# Nanobody design against UPF0102 protein CVV03_03100

Target, UPF0102 protein CVV03_03100 from Bacillota: MAISVVFNLNNRFNNRELGALGENLVISILKEKGCAILRQNFRSRYGEIDIVAKDRGSIVFIEVKTRKSTRYGTPEEAVDLRKQKQLRLMALHYLSKHFTPSAGYRFDVYSILLNKDNQPESIKVLENCF

Starting nanobody, numbered sequentially along the chain: QVQLVESGGGVVQPGRSLRLSCAASGSVSSIYIMGWYRQAPGKQRELVASIYGSNGFKNYADSVKGRFTISRDNSKNTMYLQMNSLKPEDTAVYYCYATRATKVFLLYLFDNKYWGQGTQVTVSS

Computed backbone of the complex, before any changes:
Amino acid sequence: MAISVVFNLNNRFNNRELGALGENLVISILKEKGCAILRQNFRSRYGEIDIVAKDRGSIVFIEVKTRKSTRYGTPEEAVDLRKQKQLRLMALHYLSKHFTPSAGYRFDVYSILLNKDNQPESIKVLENCF
Amino acid sequence: QVQLVESGGGVVQPGRSLRLSCAASGSVSSIYIMGWYRQAPGKQRELVASIYGSNGFKNYADSVKGRFTISRDNSKNTMYLQMNSLKPEDTAVYYCYATRATKVFLLYLFDNKYWGQGTQVTVSS
Repeated sequence: MAISVVFNLNNRFNNRELGALGENLVISILKEKGCAILRQNFRSRYGEIDIVAKDRGSIVFIEVKTRKSTRYGTPEEAVDLRKQKQLRLMALHYLSKHFTPSAGYRFDVYSILLNKDNQPESIKVLENCF
Repeated sequence: QVQLVESGGGVVQPGRSLRLSCAASGSVSSIYIMGWYRQAPGKQRELVASIYGSNGFKNYADSVKGRFTISRDNSKNTMYLQMNSLKPEDTAVYYCYATRATKVFLLYLFDNKYWGQGTQVTVSS
């Protein structure tokens, strides 16, 4: 088992690389839908938002979850309550700096499943999920 | 339907460079991944490099990192592989590939794969 892991190092990504791969796929989907990408990896003292986009009249705050398909079963798609609070604080911070308080907004989750060669099998979209 | 046309293969001496091109035509929307596989005689086809999405996230096999560079010109729907410092073990048929996504409600599926015919790269003294 350990020997096979060593011999398969050429397709191995760390969590940061898997996250970046997933974010790039989501950005491509958003652009094809006609969304504007406002920020990628927006950071503040409250945390980080993976993607901030504009979908027609709404600002969309997006969490991207990326994992490998064969070892972990169905991806966990829910965002826990602590992370939800963090994302809401991040969203309010972003909106106060860039838009009026009455701007429409929502939170979406994109769940990405990759195969062993880091090729996507599926992306599931959970719109307005908290 | 996507068609892929490869070019740029050839015979070169070790240490030299080649640039492969792959032009995509047809239904090129929703091609989110393009890349190169190679197959040497008697070996299984292996991934060389992939480029993901419109912002160009790149993945390389360890054996080519630092020597090969993948790039994509979205305005021409053309992908390139710059192969520098070529070695005899890089000798193979190189295949361009592309993957389209199909949207079914809230799900994107990536099961439409397209392949070029292959181009020979030979590195020998």

All structures and binding changes here are computed predictions, not laboratory measurements.

## CDR3 and the target's strand

The first step is L107->T in the nanobody's CDR3, where the leucine rests against target K124. Predicted affinity increases, and the variant becomes the incumbent. Threonine only grazes target S122, I123 and K124, which does little to explain the gain. The cause may lie in the framework, where Y37 gains a hydrogen bond to target D117 and L47 settles against it, although D62 leaves target N10.

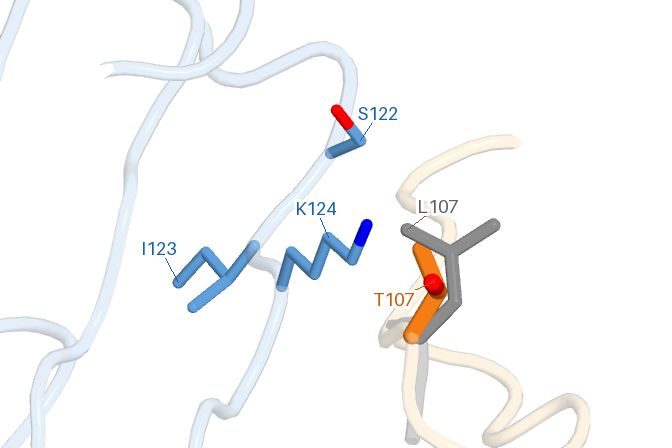
L107->T beside target S122, I123 and K124, with the old side chain gray, the new one orange and the target's residues blue. Here and below, any dashes link polar atoms that lie close in one sampled model; the text goes by what most predictions agree on, which may be fewer bonds.

The next step spans all three CDRs: S29->K + S50->L + F57->V + Y108->L. S29 has no lasting contact, S50 hydrogen-bonds to target Q119, and F57 lies on target A20, L21 and N24. Y108 covers target I29 and V125 while its backbone pairs with I123. Predicted affinity is essentially unchanged, so the incumbent stays. In a shifted pose, L50 meets target L21, V57 meets N24 and S28, and L108 keeps I29 and the backbone pairing. Binder Y32 loses its bond to target E32 and gains one to S28. Gains and losses may cancel.

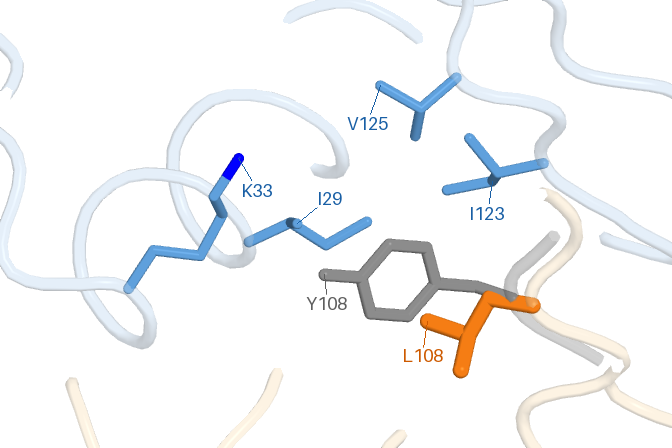
Y108->L with target I29, K33, I123 and V125.

S54->Y + G56->N + Y108->T + F110->W alters CDR2 and CDR3 together. The backbone of S54 bonds to target S28, and G56 brushes target N24. Y108 sits as before, while F110 lies along target P120 to I123, backbone-paired with E121. The result is a far poorer predicted binder and is dropped. It cannot be placed reliably on the target, so there are no new contacts to interpret. Changing both aromatics on the strand may be costly, but the CDR2 swaps could also be responsible.

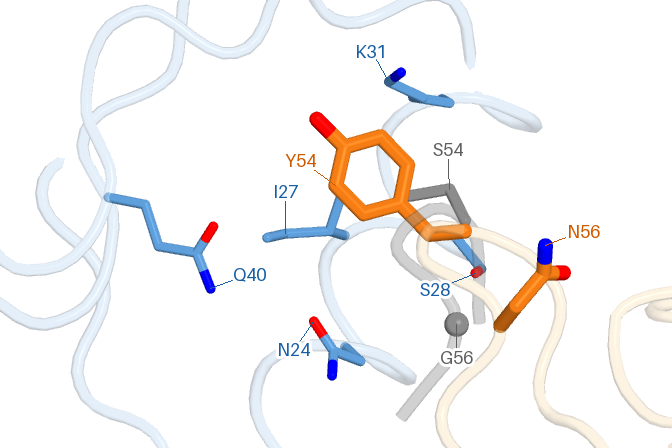
S54->Y + G56->N near target N24, I27, S28 and K31.

## CDR1 and the target's helix

S30->K replaces a CDR1 serine in faint contact with target E32. Predicted affinity holds steady, and the swap is not kept. Lysine lies against E32 without forming a salt bridge, suggesting that a nearby opposite charge is not enough.

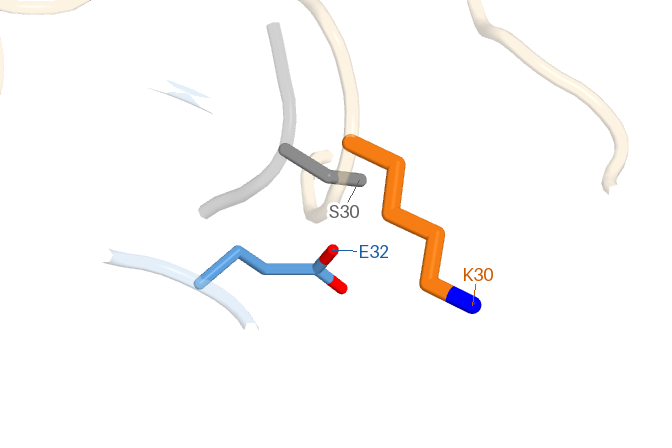
S30->K beside target E32.

In Y32->F + G56->T, the outgoing tyrosine rests on target S28 and I29 and hydrogen-bonds to target E32, while the glycine just reaches target N24. This pair gives a better predicted binder and takes over as incumbent. The pose moves: F32 keeps the ring contacts, T56 meets target S28 and K31, and binder S54 now bonds to target E32 through backbone and side chain. Some contacts with target L21, L25 and D117 are lost. Threonine's added surface and the new bonds plausibly outweigh the missing hydroxyl, though neither swap is tested alone.

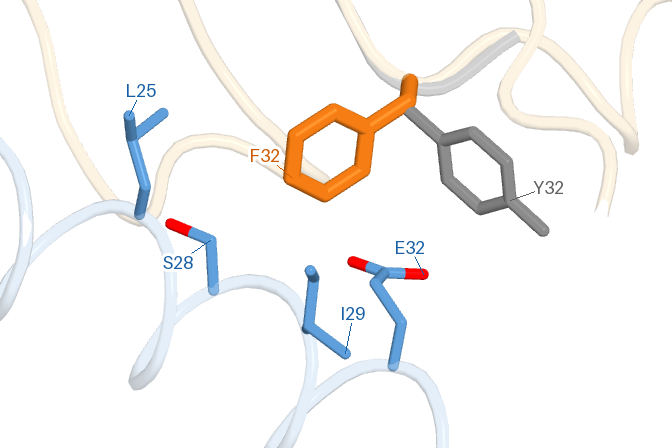
Y32->F with target L25, S28, I29 and E32, the old binder laid onto the new pose.

## Along the strand and the helix

T107->W puts a large ring in place of the threonine that skims target S122 to K124. There is no appreciable change in predicted affinity, and threonine stays. Tryptophan lies against target S122 and K124, so the site appears to have room for bulk without rewarding it.

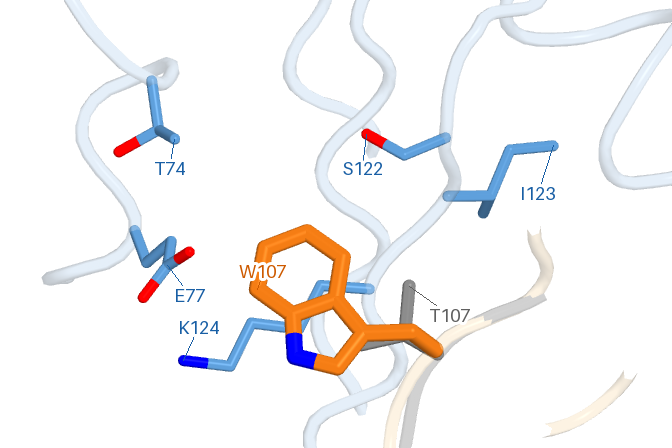
T107->W near target S122, I123 and K124.

The following step is F32->Y + I33->L + L106->V + F110->G. In CDR1, F32 contacts target S28 and I29, and I33 contacts target P120. In CDR3, L106 touches target K124 and pairs with the V125 backbone, while F110 covers target P120 to I123. Predicted affinity decreases sharply, leaving the incumbent in place. No dependable complex emerges. F110->G is a plausible culprit, since glycine removes the ring and makes a paired strand more flexible, but it is not isolated.

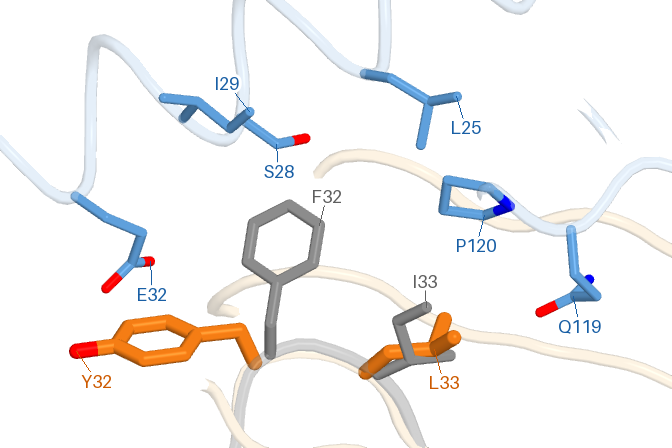
F32->Y + I33->L near target L25, S28, I29, E32 and P120, the variant laid onto the earlier design's pose.

L106->N changes only the leucine that touches target K124 and pairs with target V125. The variant is a better predicted binder and is carried forward. Asparagine preserves both interactions and adds a side-chain hydrogen bond to the V125 backbone. Its amide probably helps by satisfying a polar group on the strand, which leucine cannot do.

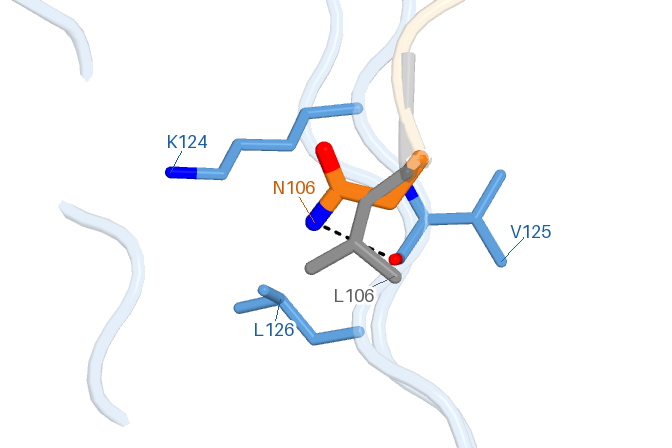
L106->N with target K124, V125 and L126.

S54->Q + T107->A replaces the serine bonded to target E32 and the threonine lightly touching target S122 to K124. Predicted affinity decreases, and the pair is set aside. Q54 retains only the backbone bond to E32, A107 touches target K124, and binder N106 loses its side-chain bond to target V125. Either lost bond could account for the decline.

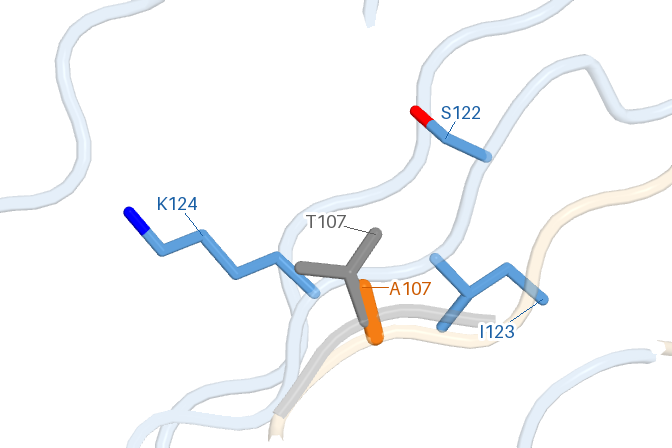
T107->A beside target S122, I123 and K124.

Next comes F32->M + S50->D + G53->D + Y108->H. F32 now rests on target S28, I29 and E32, S50 bonds to target Q119, and G53 grazes target E32. Y108 covers target I29 and V125. This is a much poorer predicted binder, and the incumbent stands. The pose shifts, M32 meets the helix only weakly, D50 loses steady contact, and H108 gives up target V125. D53 bonds to target S28, but binder Y52 and Y37 lose their bonds to target Q119 and D117, with Y37 switching to Q119. Thinner packing and new negative charge near target E32 may both contribute.

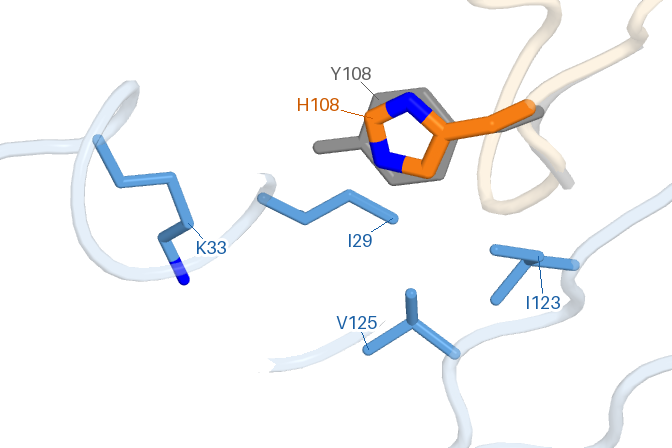
Y108->H with target I29, K33, I123 and V125.

Y97->R + T107->E + Y108->V + F110->I is confined to CDR3. Y97 hydrogen-bonds to target Q119, T107 skims the strand, and Y108 and F110 lie over it, backbone-paired with target I123 and E121. A large decrease in predicted affinity follows, and none of these swaps is kept. The binder repositions, with R97 out of steady contact and E107 just reaching target I123. V108 keeps its pairing but leaves target V125, and I110 loses the pairing with E121. The smaller branched side chains may support the strand less well than the rings, though the new charges confound that reading.

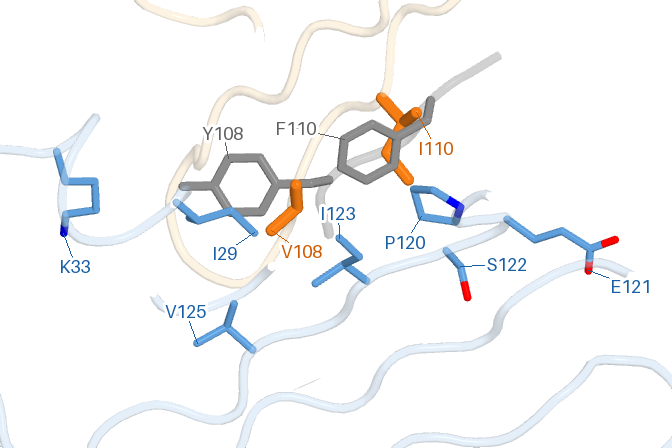
F110->I + Y108->V with target I29, P120 to I123 and V125.

F32->N exchanges the ring on target S28, I29 and E32 for a small amide. This makes a poorer predicted binder, so phenylalanine remains. N32 only brushes target S28 and E32 and no longer reaches I29. Binder S54 also loses its side-chain bond to target E32, while Y52 gains one to the target N118 backbone. The likely cost is uncovering hydrophobic I29.

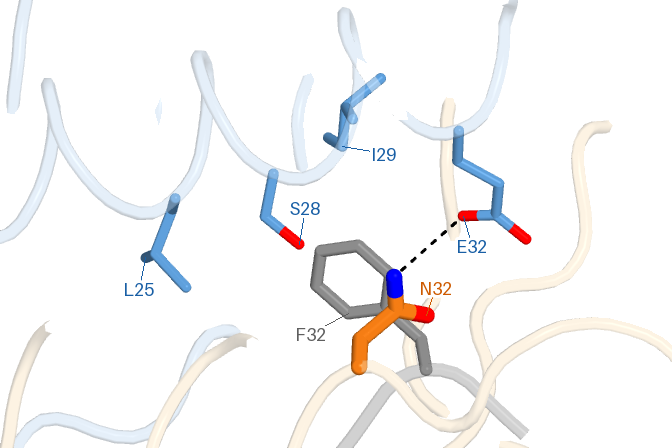
F32->N with target L25, S28, I29 and E32.

## CDR2 and the surroundings of target E32 and Q119

In G53->N + F57->I, the glycine is in marginal contact with target E32 and the phenylalanine rests on target L21 and N24. Predicted affinity decreases, and the incumbent is retained. N53 makes no firmer contact, while I57 trades target L21 for F7, with which binder K58 forms a backbone pairing. Binder F32 loses contact with target E32, S54 loses its backbone bond there, and Y52 loses its bond to target Q119. CDR2 seems to gain its new contacts at the expense of more useful ones.

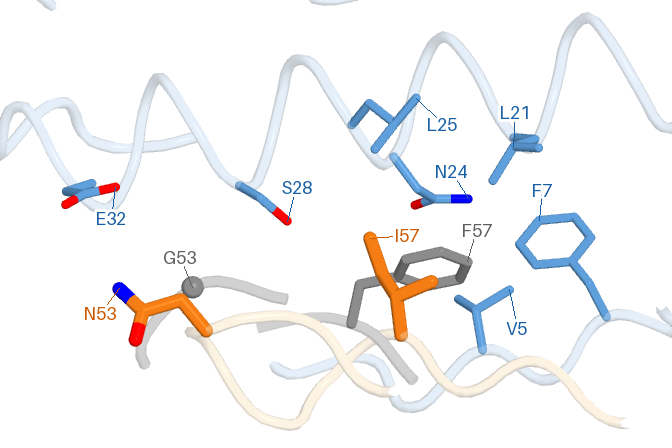
F57->I + G53->N near target F7, L21, N24 and E32.

Y52->F + T107->A removes hydroxyls from both loops. Y52 lies on target L25 and bonds to target Q119, and T107 skims target S122 to K124. The variant is a poorer predicted binder and goes no further. F52 keeps L25 but cannot make the Q119 bond. A107 touches target K124, and binder N106 again loses its side-chain bond to target V125. That recurrence hints that alanine at 107 unsettles its neighbor, though either swap may carry the cost.

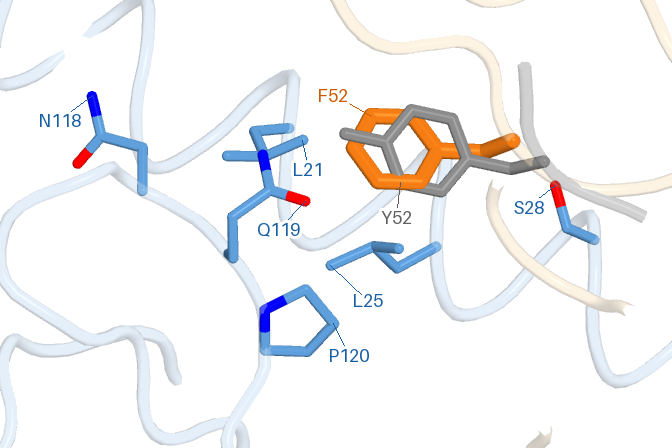
Y52->F with target L21, L25, N118 and Q119.

I31->V + K58->S + A101->K + K103->L changes binder residues that have no persistent contact with the target. Predicted affinity increases, making this the new incumbent. K101 forms a salt bridge with target E32, while the other new residues stay clear of the target. Binder S54 gives up its bonds to E32, and Y108 adds contact with target I123. The charge pair is the most likely source of the gain, although indirect effects of the other swaps cannot be excluded.

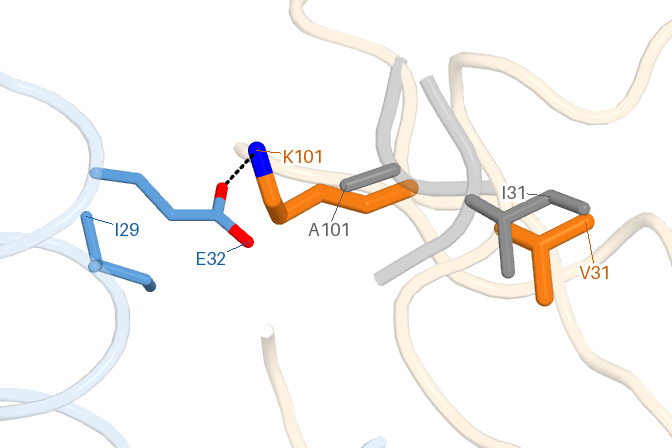
A101->K + I31->V near target I29 and E32.

Y52->F + S54->F + F57->V + K101->A acts on the same region. Y52 touches target L25 and bonds to Q119, S54 grazes target E32, F57 covers target L21, N24 and L25, and K101 holds the salt bridge. The outcome is a poorer predicted binder, which is discarded. F52 adds target L21 and F54 rests on target E32, but V57 keeps only N24, and both the Q119 bond and the salt bridge disappear. F57->V was tolerated in an earlier combination, so the polar losses may matter more.

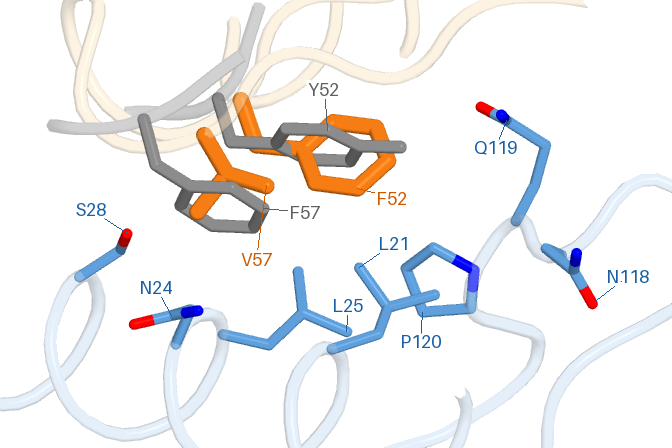
Y52->F + F57->V with target L21, N24, L25 and Q119.

S54->R places a positive charge where serine makes slight contact with target E32. Predicted affinity is about level, and the incumbent stays. Arginine also only grazes E32, perhaps because binder K101 already engages that carboxylate.

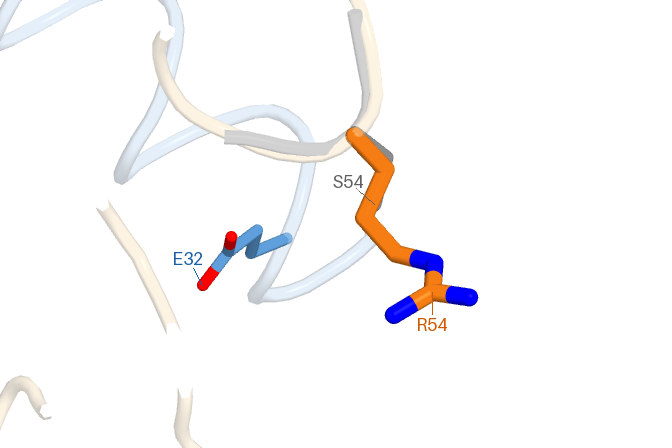
S54->R beside target E32.

## The resulting interface

The best design overall carries I31->V + Y32->F + G56->T + K58->S + A101->K + K103->L + L106->N + L107->T. It is a far better predicted binder than the starting nanobody, and its interface is modelled with confidence.

Final sequence: QVQLVESGGGVVQPGRSLRLSCAASGSVSSVFIMGWYRQAPGKQRELVASIYGSNTFSNYADSVKGRFTISRDNSKNTMYLQMNSLKPEDTAVYYCYATRKTLVFNTYLFDNKYWGQGTQVTVSS

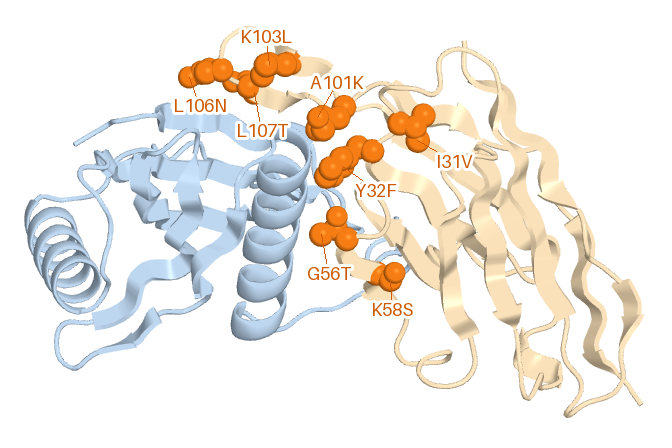
The whole final complex, target pale blue and binder pale orange, with side chains that differ from the start as orange spheres.

## What the target wants from a binder

Along the target's strand, the predictions favor backbone pairing of binder positions 106, 108 and 110 with target V125, I123 and E121. Asparagine at 106 adds a side-chain bond, and threonine suits 107, where tryptophan offers nothing more. Y108 and F110 supply broad packing. Every variant that replaces F110 is a far poorer predicted binder, though each carries other swaps too.

On the helix, the predictions favor a hydrophobic ring at binder position 32 over target I29, with T56 against target S28 and F57 over L21, N24 and L25. Target E32 appears best served by lysine at binder position 101, whereas positive charge at 30 or 54 brings no predicted benefit. In the target's loop, Q119 takes hydrogen bonds from binder S50, Y52 and Y97, D117 takes one from Y37, and P120 lies against I33.

The clearest swap to avoid is the small polar asparagine at binder position 32. Alanine at 107, phenylalanine at 52 and acidic residues at 50 and 53 also look unfavorable, though that evidence comes only from combined swaps.